The starting design was a nanobody of 122 residues, directed at an N-acyltransferase from Pontimonas, possibly a single domain of that protein.

Target: MNLRWENKALEQCTPGEVLAFSKLRTDVFFLEQHITEEEIDRFDFDPQTRHIWCVEDDRVIGYVRVVHNDEPATEDLGVTTSIGRLVVDAHYRGAGIARGLMTRAIDHVDPSPVVLHAQTYIQDFYASLGFEPFGDVFDEAGIDHVRMIRPARQTPQ

Starting nanobody: QVQLQESGGGLVQAGGSLRLSCAASGRTSSIRIAGWFRQAPGKEREFVAAVFGSGGDTYNADSVKGRFTISRDNAKNTVSLQMNSLKPEDTAVYYCAAYGPAPTATEPGEYWGQGTQVTVSS

A model of the two together, with the target as the first chain:
């Protein structure tokens, strides 16, 4: 595979790029997973949001975003940075794309702590990246989720 | 199955110090994260500080950074919050919280103490 990786704020994206990763998100979350909740939300318009995606043969095949929320929920332990909307094209699953996206998101966030809301069936994947579950299972978009946190990385020097 | 009991609250003048303690009892073997929250009158409960794993990694809310220090003593099953340079805006009921593995049908994933009052006079 000949992969290209991008990490951009909205203002750095072309209209074509925004349409391409948004199409991947809606193809998976709306059409494949049948989620009925808002997919494009206020964070997609926020200049602090980082859009991170993977391209193969001019196709967006994976996406993740890093968002900053100055008013985080108490249940998120006051952490203002979160990762969400992780998605990989069905034909590319099992090829390490999700790990590549998450690694780049984590590199962008470090050394700050970061939270995510994990669908319960994929907790082990996030655990392998240093996330720990906490709190009760909750429903989000009709799917069971658990909160997970990766603690602040200590600066060794 | 886990009980948390706070202690150390009270009345203190601005600029003073207090140390809160939270003792955990019951089935404490799987507590992964422990922390402190607070709630002032008329406000939402807010995060103060957390400690992860066996006490190595900690995280403080911005409003208390440099003034509050959380620590965990696994031998005593306690979590402490050292509060220095206290301000009137730190006045609140302080709650200890503990988080274990994902919940089961009969056991929750989080536990709360009953709270201890901290009052900082100006």
């Amino acid at each position: 595979m000949n992969l290209r990786w991008e990490n951009k704020a909205l203002e750095q994206c072309t209209p074509g790029e925004v349409l391409a990763f948004s199409k991947l998100r809606t193809d998976v979350f709306f059409l494949e997973q049948h989620i009925t909740e808002e997919e494009i939300d206020r964070f997609d318009f926020d200049p602090q949001t980082r859009h991170i995606w993977c391209v193969e043969d001019d196709r967006v095949i994976g996406y993740v975003r890093v968002v900053h929320n100055d008013e985080p929920a108490t249940e998120d332990l006051g952490v203002t940075t979160s990762i969400g909307r992780l998605v990989v094209d069905a034909h590319y699953r099992g090829a390490g794309i999700a790990r590549g996206l998450m690694t780049r998101a984590i590199d962008h966030v470090d050394p700050s702590p970061v939270v995510l809301h994990a669908q319960t069936y994929i907790q082990d994947f996030y655990a392998s990246l240093g996330f720990e579950p906490f709190g009760d299972v909750f429903d989000e978009a009709g799917i069971d989720h658990v909160r997970m946190i990766r603690p602040a990385r200590q600066t060794p020097q | 199955q886990v009980q948390l009991q706070e202690s150390g609250g009270g009345l203190v003048q601005a600029g003073g110090s207090l140390r809160l303690s939270c003792a955990a009892s019951g089935r404490t073997s799987s507590i992964r994260i422990a922390g402190w929250f607070r709630q002032a009158p008329g406000k939402e409960r807010e995060f103060v500080a957390a400690v992860f794993g066996s006490g190595g990694d900690t995280y403080n809310a911005d409003s208390v950074k440099g003034r509050f220090t959380i620590s965990r003593d696994n031998a005593k099953n306690t979590v402490s919050l050292q509060m220095n340079s206290l301000k009137p805006e730190d006045t609140a009921v302080y709650y200890c919280a503990a988080y274990g593995p994902a919940p089961t049908a009969t056991e929750p994933g989080e536990y709360w103490g009953q709270g201890t009052q901290v009052t900082v006079s100006s």

All structures and binding changes here came from computational prediction, and none was measured experimentally. Numbering runs sequentially along each chain rather than following an antibody scheme.

The nanobody's framework met a target loop: F37 lay against T74 and L77, F47 against L77 and G78, and R45 hydrogen-bonded to T74 through backbone. In CDR1, I33 rested on the target's F134. In CDR2, F52 covered the target's I149 and P151, D57 adjoined P151, and Y59 reached G78, V79 and P113. In CDR3, Y99 spanned the target's L77, F134 and G135, while G109 made a backbone hydrogen bond to D136, with the like-charged E110 nearby.

## Round 1

With I to P at position 33 and P to Y at position 108, the nanobody was predicted to bind far worse. I33 had rested on the target's F134, and P108 had grazed D136. The variant could not be placed reliably, leaving the cause unclear.

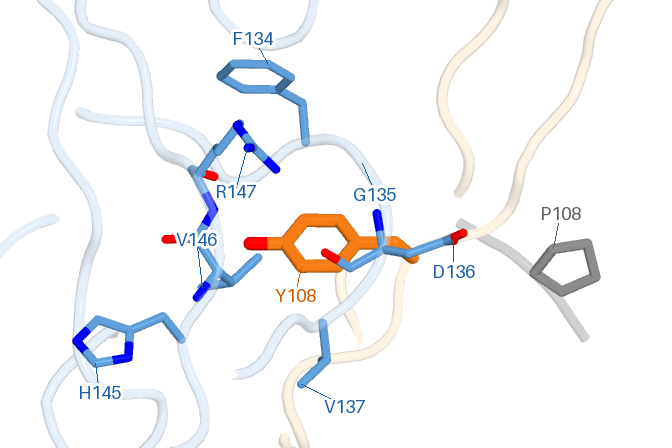
P to Y at position 108, overlaid on the earlier pose near target D136 and V137, with the old side chain gray, the new orange and target residues blue. Throughout, dashed lines are the polar contacts of just the one model drawn; the discussion ignores those that don't recur across predictions.

## Round 2

F to V at position 52, together with G to F at position 109, gave far worse predicted binding and no dependable pose. Valine may have been too short to cover the target's I149 and P151, or a ring at 109 may have crowded D136.

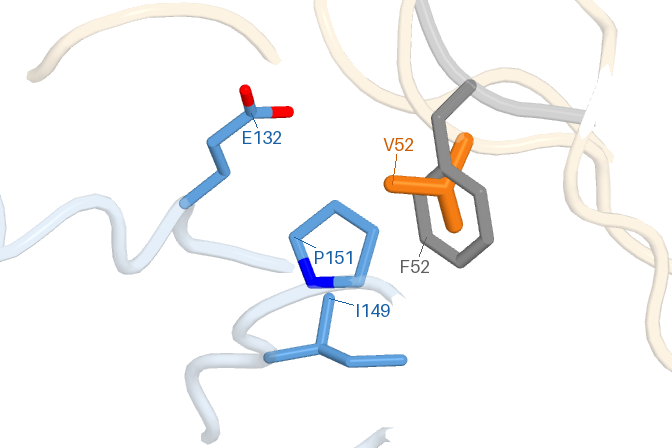
F to V at position 52, with target E132, I149 and P151.

## Round 3

P to R at position 103 in CDR3 was predicted to bind far better, and became the current lead. Proline had only brushed the target's V137, whereas arginine formed a salt bridge with D124 on a helix. The nanobody's G109 also gained a backbone hydrogen bond with G135. A long, positive side chain appeared to suit this acidic spot.

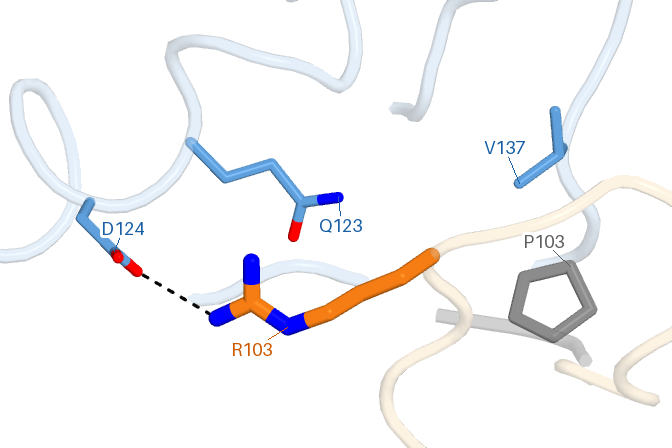
P to R at position 103, with the old binder overlaid on the new pose near target Q123, D124 and V137.

## Round 4

Y to M at position 59 and A to R at position 105 improved predicted binding, and both were kept. Methionine gave up tyrosine's hydrogen bond to the target's G78 backbone, but retained V79 and P113 and reached the nonpolar I149. Where alanine had skimmed V137, arginine lay against it and formed salt bridges with D139 and D144. Either mutation could have supplied the gain.

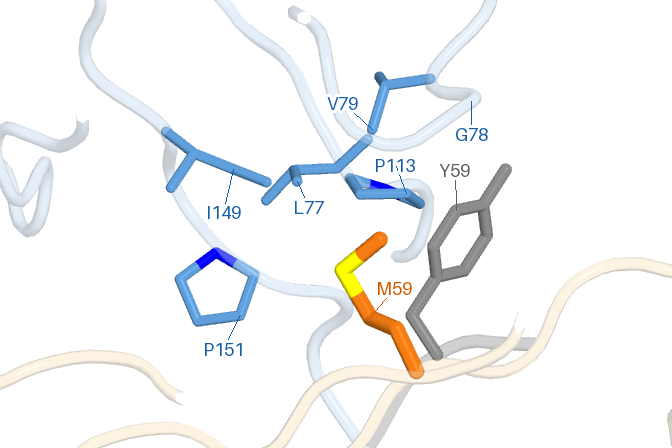
Y to M at position 59, among target G78, V79, P113 and I149.

## Round 5

A variant carrying Y to V at position 99 and A to Q at position 102 was predicted to bind far worse than the current lead. Y99 had spanned the target's L77, F134 and G135, and A102 had a backbone hydrogen bond to Q123. Losing the ring was a plausible cause, but no reliable pose emerged to show it.

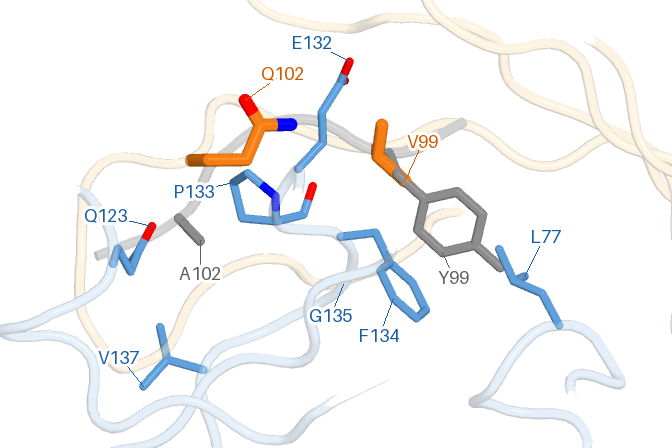
Y to V at position 99 and A to Q at position 102, overlaid on the earlier pose near target L77, Q123 and F134.

## Round 6

D to I at position 57, G to T at position 100 and E to T at position 110 were together predicted to bind better, and all entered the current lead. Isoleucine offered the target's P151 a nonpolar neighbour, while T100 only grazed G135. T110 kept the backbone hydrogen bond that E110 had by then made to D136, without the negative charge. Relieving that repulsion may have helped, although no mutation was isolated and the G109 bond to G135 was lost.

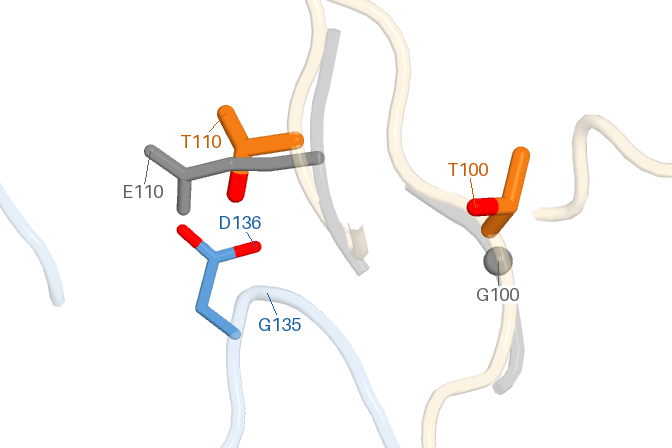
E to T at position 110 and G to T at position 100, beside target G135 and D136.

## Round 7

Predicted binding was far worse with T to I at position 58 and Y to K at position 99. I58 gained a backbone hydrogen bond to the target's Q154, but K99 held only F134, losing L77 and G135. The nanobody's R105 also packed less against D144. A slender, charged chain seemed a poor substitute for the ring.

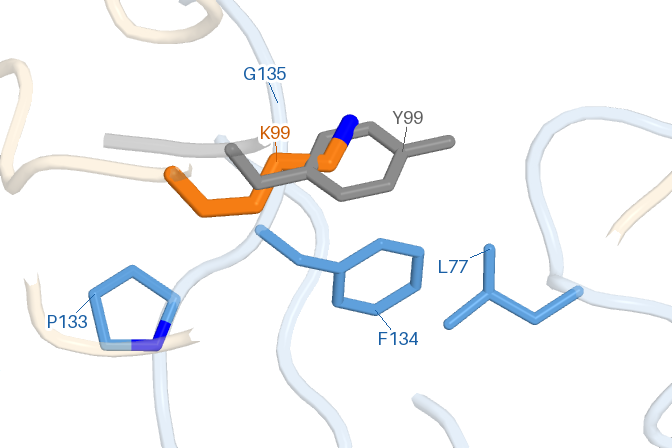
Y to K at position 99, with target L77, F134 and G135.

## Round 8

F to T at position 52, Y to N at position 99 and G to F at position 109 left the nanobody predicted to bind far worse, with its placement uncertain. Small polar residues had replaced the rings facing the target's I149, P151, L77 and F134, and bulk had been added beside D136. Their effects could not be separated.

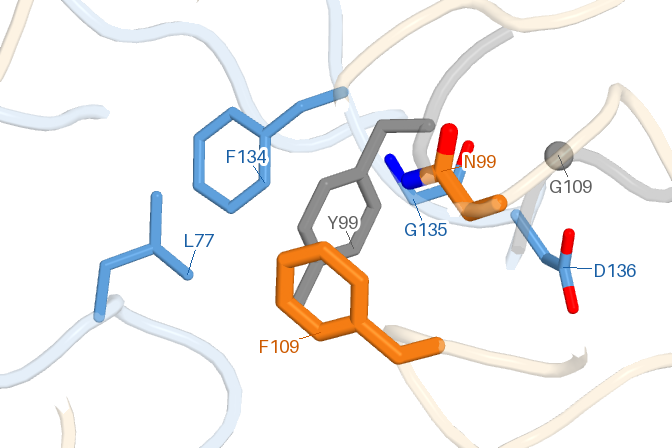
Y to N at position 99 and G to F at position 109, near target L77, F134 and D136.

## Round 9

F to W at position 52, paired with R to K at position 103, was predicted to bind worse. Tryptophan kept the target's I149 and P151 and added a hydrogen bond to E132, but the nanobody's Y99 lost G135. Lysine lost the D124 salt bridge and merely brushed V137, suggesting that positive charge alone did not secure that pairing.

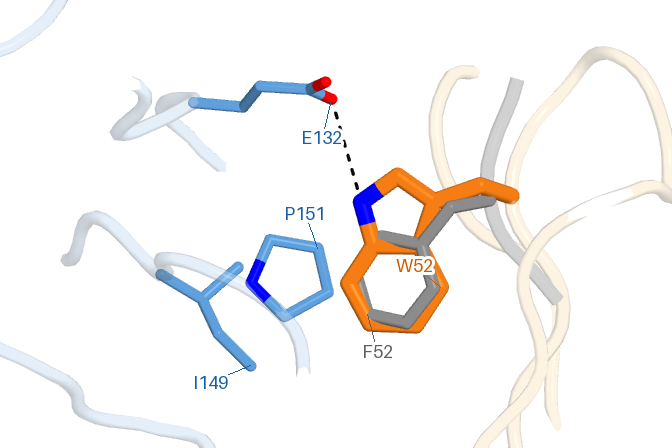
F to W at position 52, with target E132, I149 and P151.

## Round 10

After T to A at position 100 and G to Y at position 109, predicted binding was far worse and no trustworthy pose remained. T100 had made little contact, so crowding at 109, beside the target's D136, seemed the likelier cause. Every aromatic substitution there had fared poorly, though always alongside other mutations.

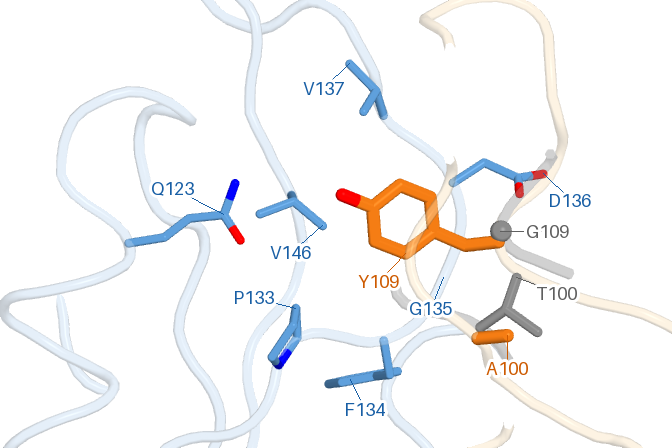
G to Y at position 109 and T to A at position 100, near target G135 and D136.

## Round 11

T to K at position 58 and T to Q at position 104 left predicted binding essentially unchanged, and neither was kept. K58 gained a backbone hydrogen bond to the target's Q154, and Q104 skimmed V137 as threonine had. Both side chains appeared peripheral.

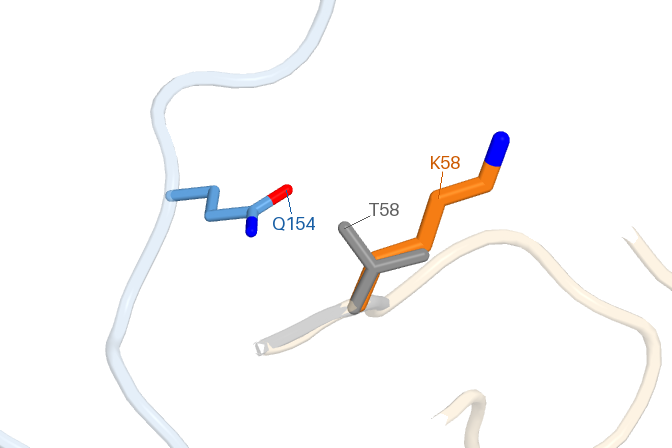
T to K at position 58, beside target Q154.

## Round 12

The combination of A to L at position 102 and R to Y at position 103 was predicted to bind far worse. Leucine pressed against the target's D136 and V137, where alanine had by now only light contacts. Tyrosine found no stable partner, and the loss of the D124 salt bridge may have contributed.

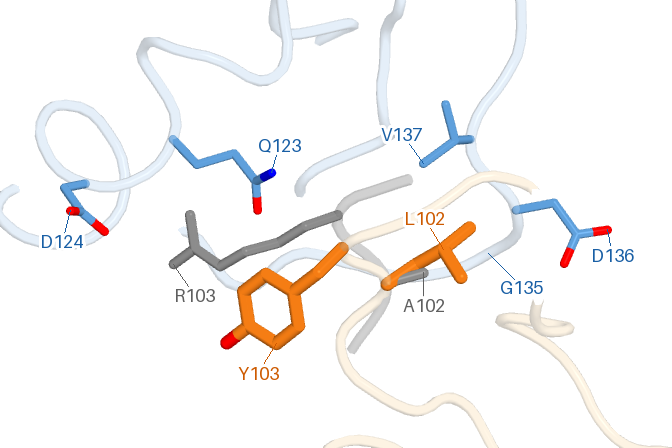
A to L at position 102 and R to Y at position 103, near target D124, D136 and V137.

## Round 13

R to N at position 32 and T to H at position 110 made predicted binding worse. In the current lead, R32 of CDR1 formed a salt bridge with the target's E132; asparagine instead hydrogen-bonded to the P133 backbone. H110 still hydrogen-bonded to D136, so the lost charge pair was a plausible explanation.

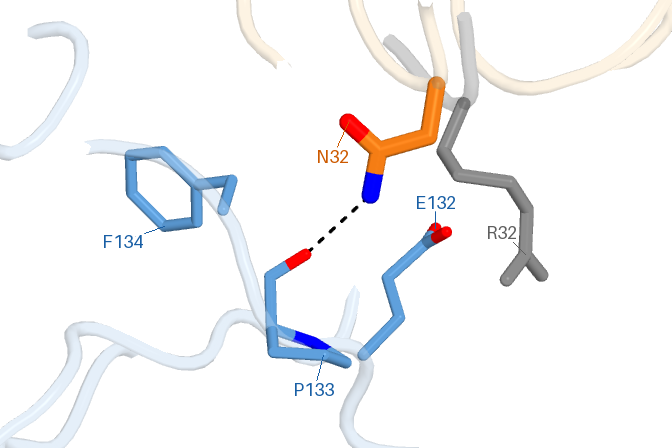
R to N at position 32, with target E132, P133 and F134.

## Round 14

On its own, F to L at position 52 was predicted to bind worse. Leucine still met the target's I149 and P151, and contacts even appeared elsewhere, with L77, G135 and D136. The contacts did not explain the decline; perhaps the flat ring simply fitted better.

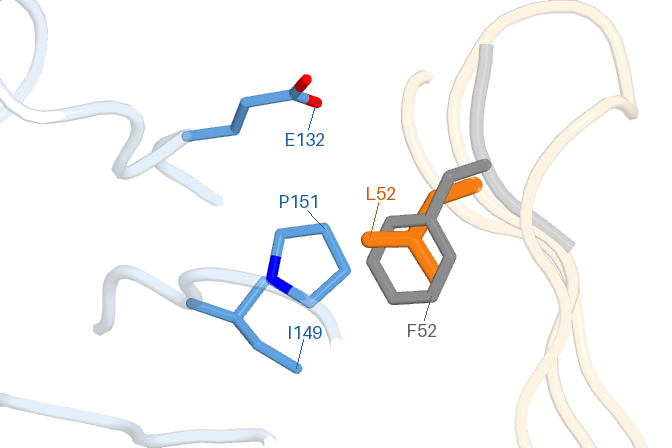
F to L at position 52, with target E132, I149 and P151.

## Round 15

P to A at position 101 was predicted to bind about as well as the current lead, and was not kept. Alanine met the target's P133, where proline had no lasting contact. The nanobody's I33, M59 and T100 gained contacts with L77, V79 and G135 respectively, while R103 lost its D124 salt bridge. These changes may have offset one another.

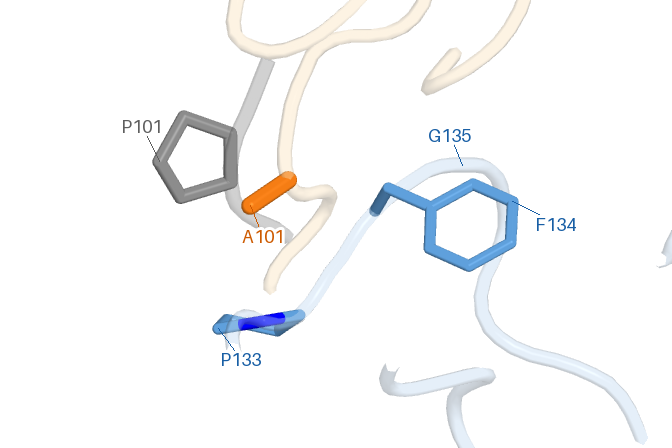
P to A at position 101, near target P133, F134 and G135.

## Round 16

With Y to R at position 99 alone, predicted binding was far worse. Like lysine, arginine kept the target's F134 but lost L77 and G135. The nanobody's F37 also lost T74, although P101 gained P133. This supported the inference that tyrosine's ring was needed to span the two target loops.

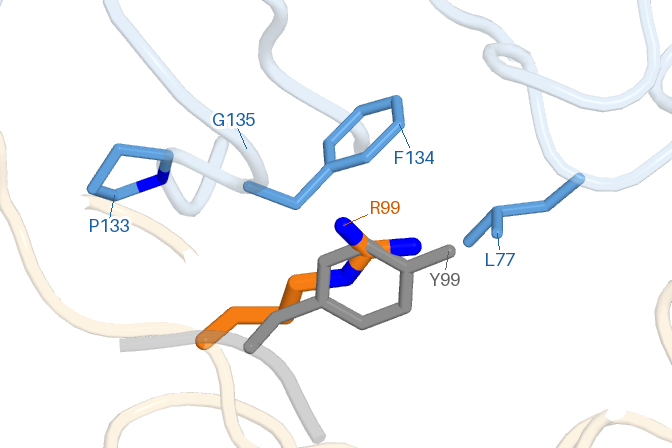
Y to R at position 99, with target L77, F134 and G135.

## What the predictions favor

The best design came from round 6. It carried I57, M59, T100, R103, R105 and T110, had a confidently modelled interface, and was predicted to bind far better than the start.

Final nanobody: QVQLQESGGGLVQAGGSLRLSCAASGRTSSIRIAGWFRQAPGKEREFVAAVFGSGGITMNADSVKGRFTISRDNAKNTVSLQMNSLKPEDTAVYYCAAYTPARTRTEPGTYWGQGTQVTVSS

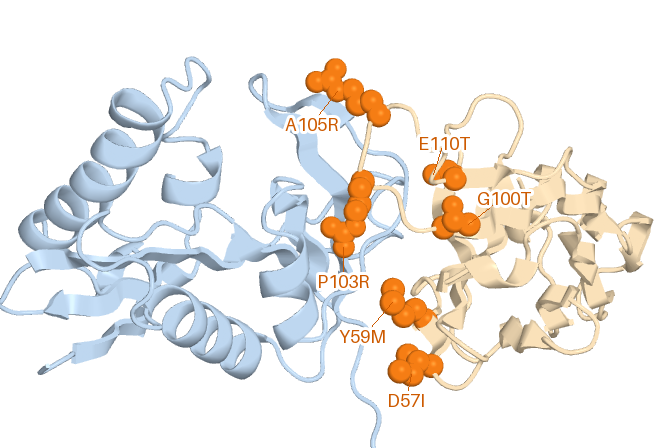
The final complex, with the target pale blue, the nanobody pale orange and side chains differing from the start as orange spheres.

The predictions favored a nonpolar centre with positive charges around it. The best-supported residues were Y99 over the target's L77, F134 and G135, F52 over I149 and P151, and R103 facing D124, each tested by a single mutation. I33, F37 and F47 added nonpolar contacts, and the framework residues were never varied.

Evidence from combined mutations also favored R105 against the target's D139 and D144, R32 against E132, nonpolar I57 and M59 near P151, and G109 and a neutral T110 hydrogen-bonding through backbone to D136. The predictions argued against small or charged residues at 99, smaller residues at 52 and, less firmly, aromatic bulk at 109 or giving up the arginines at 32 and 103.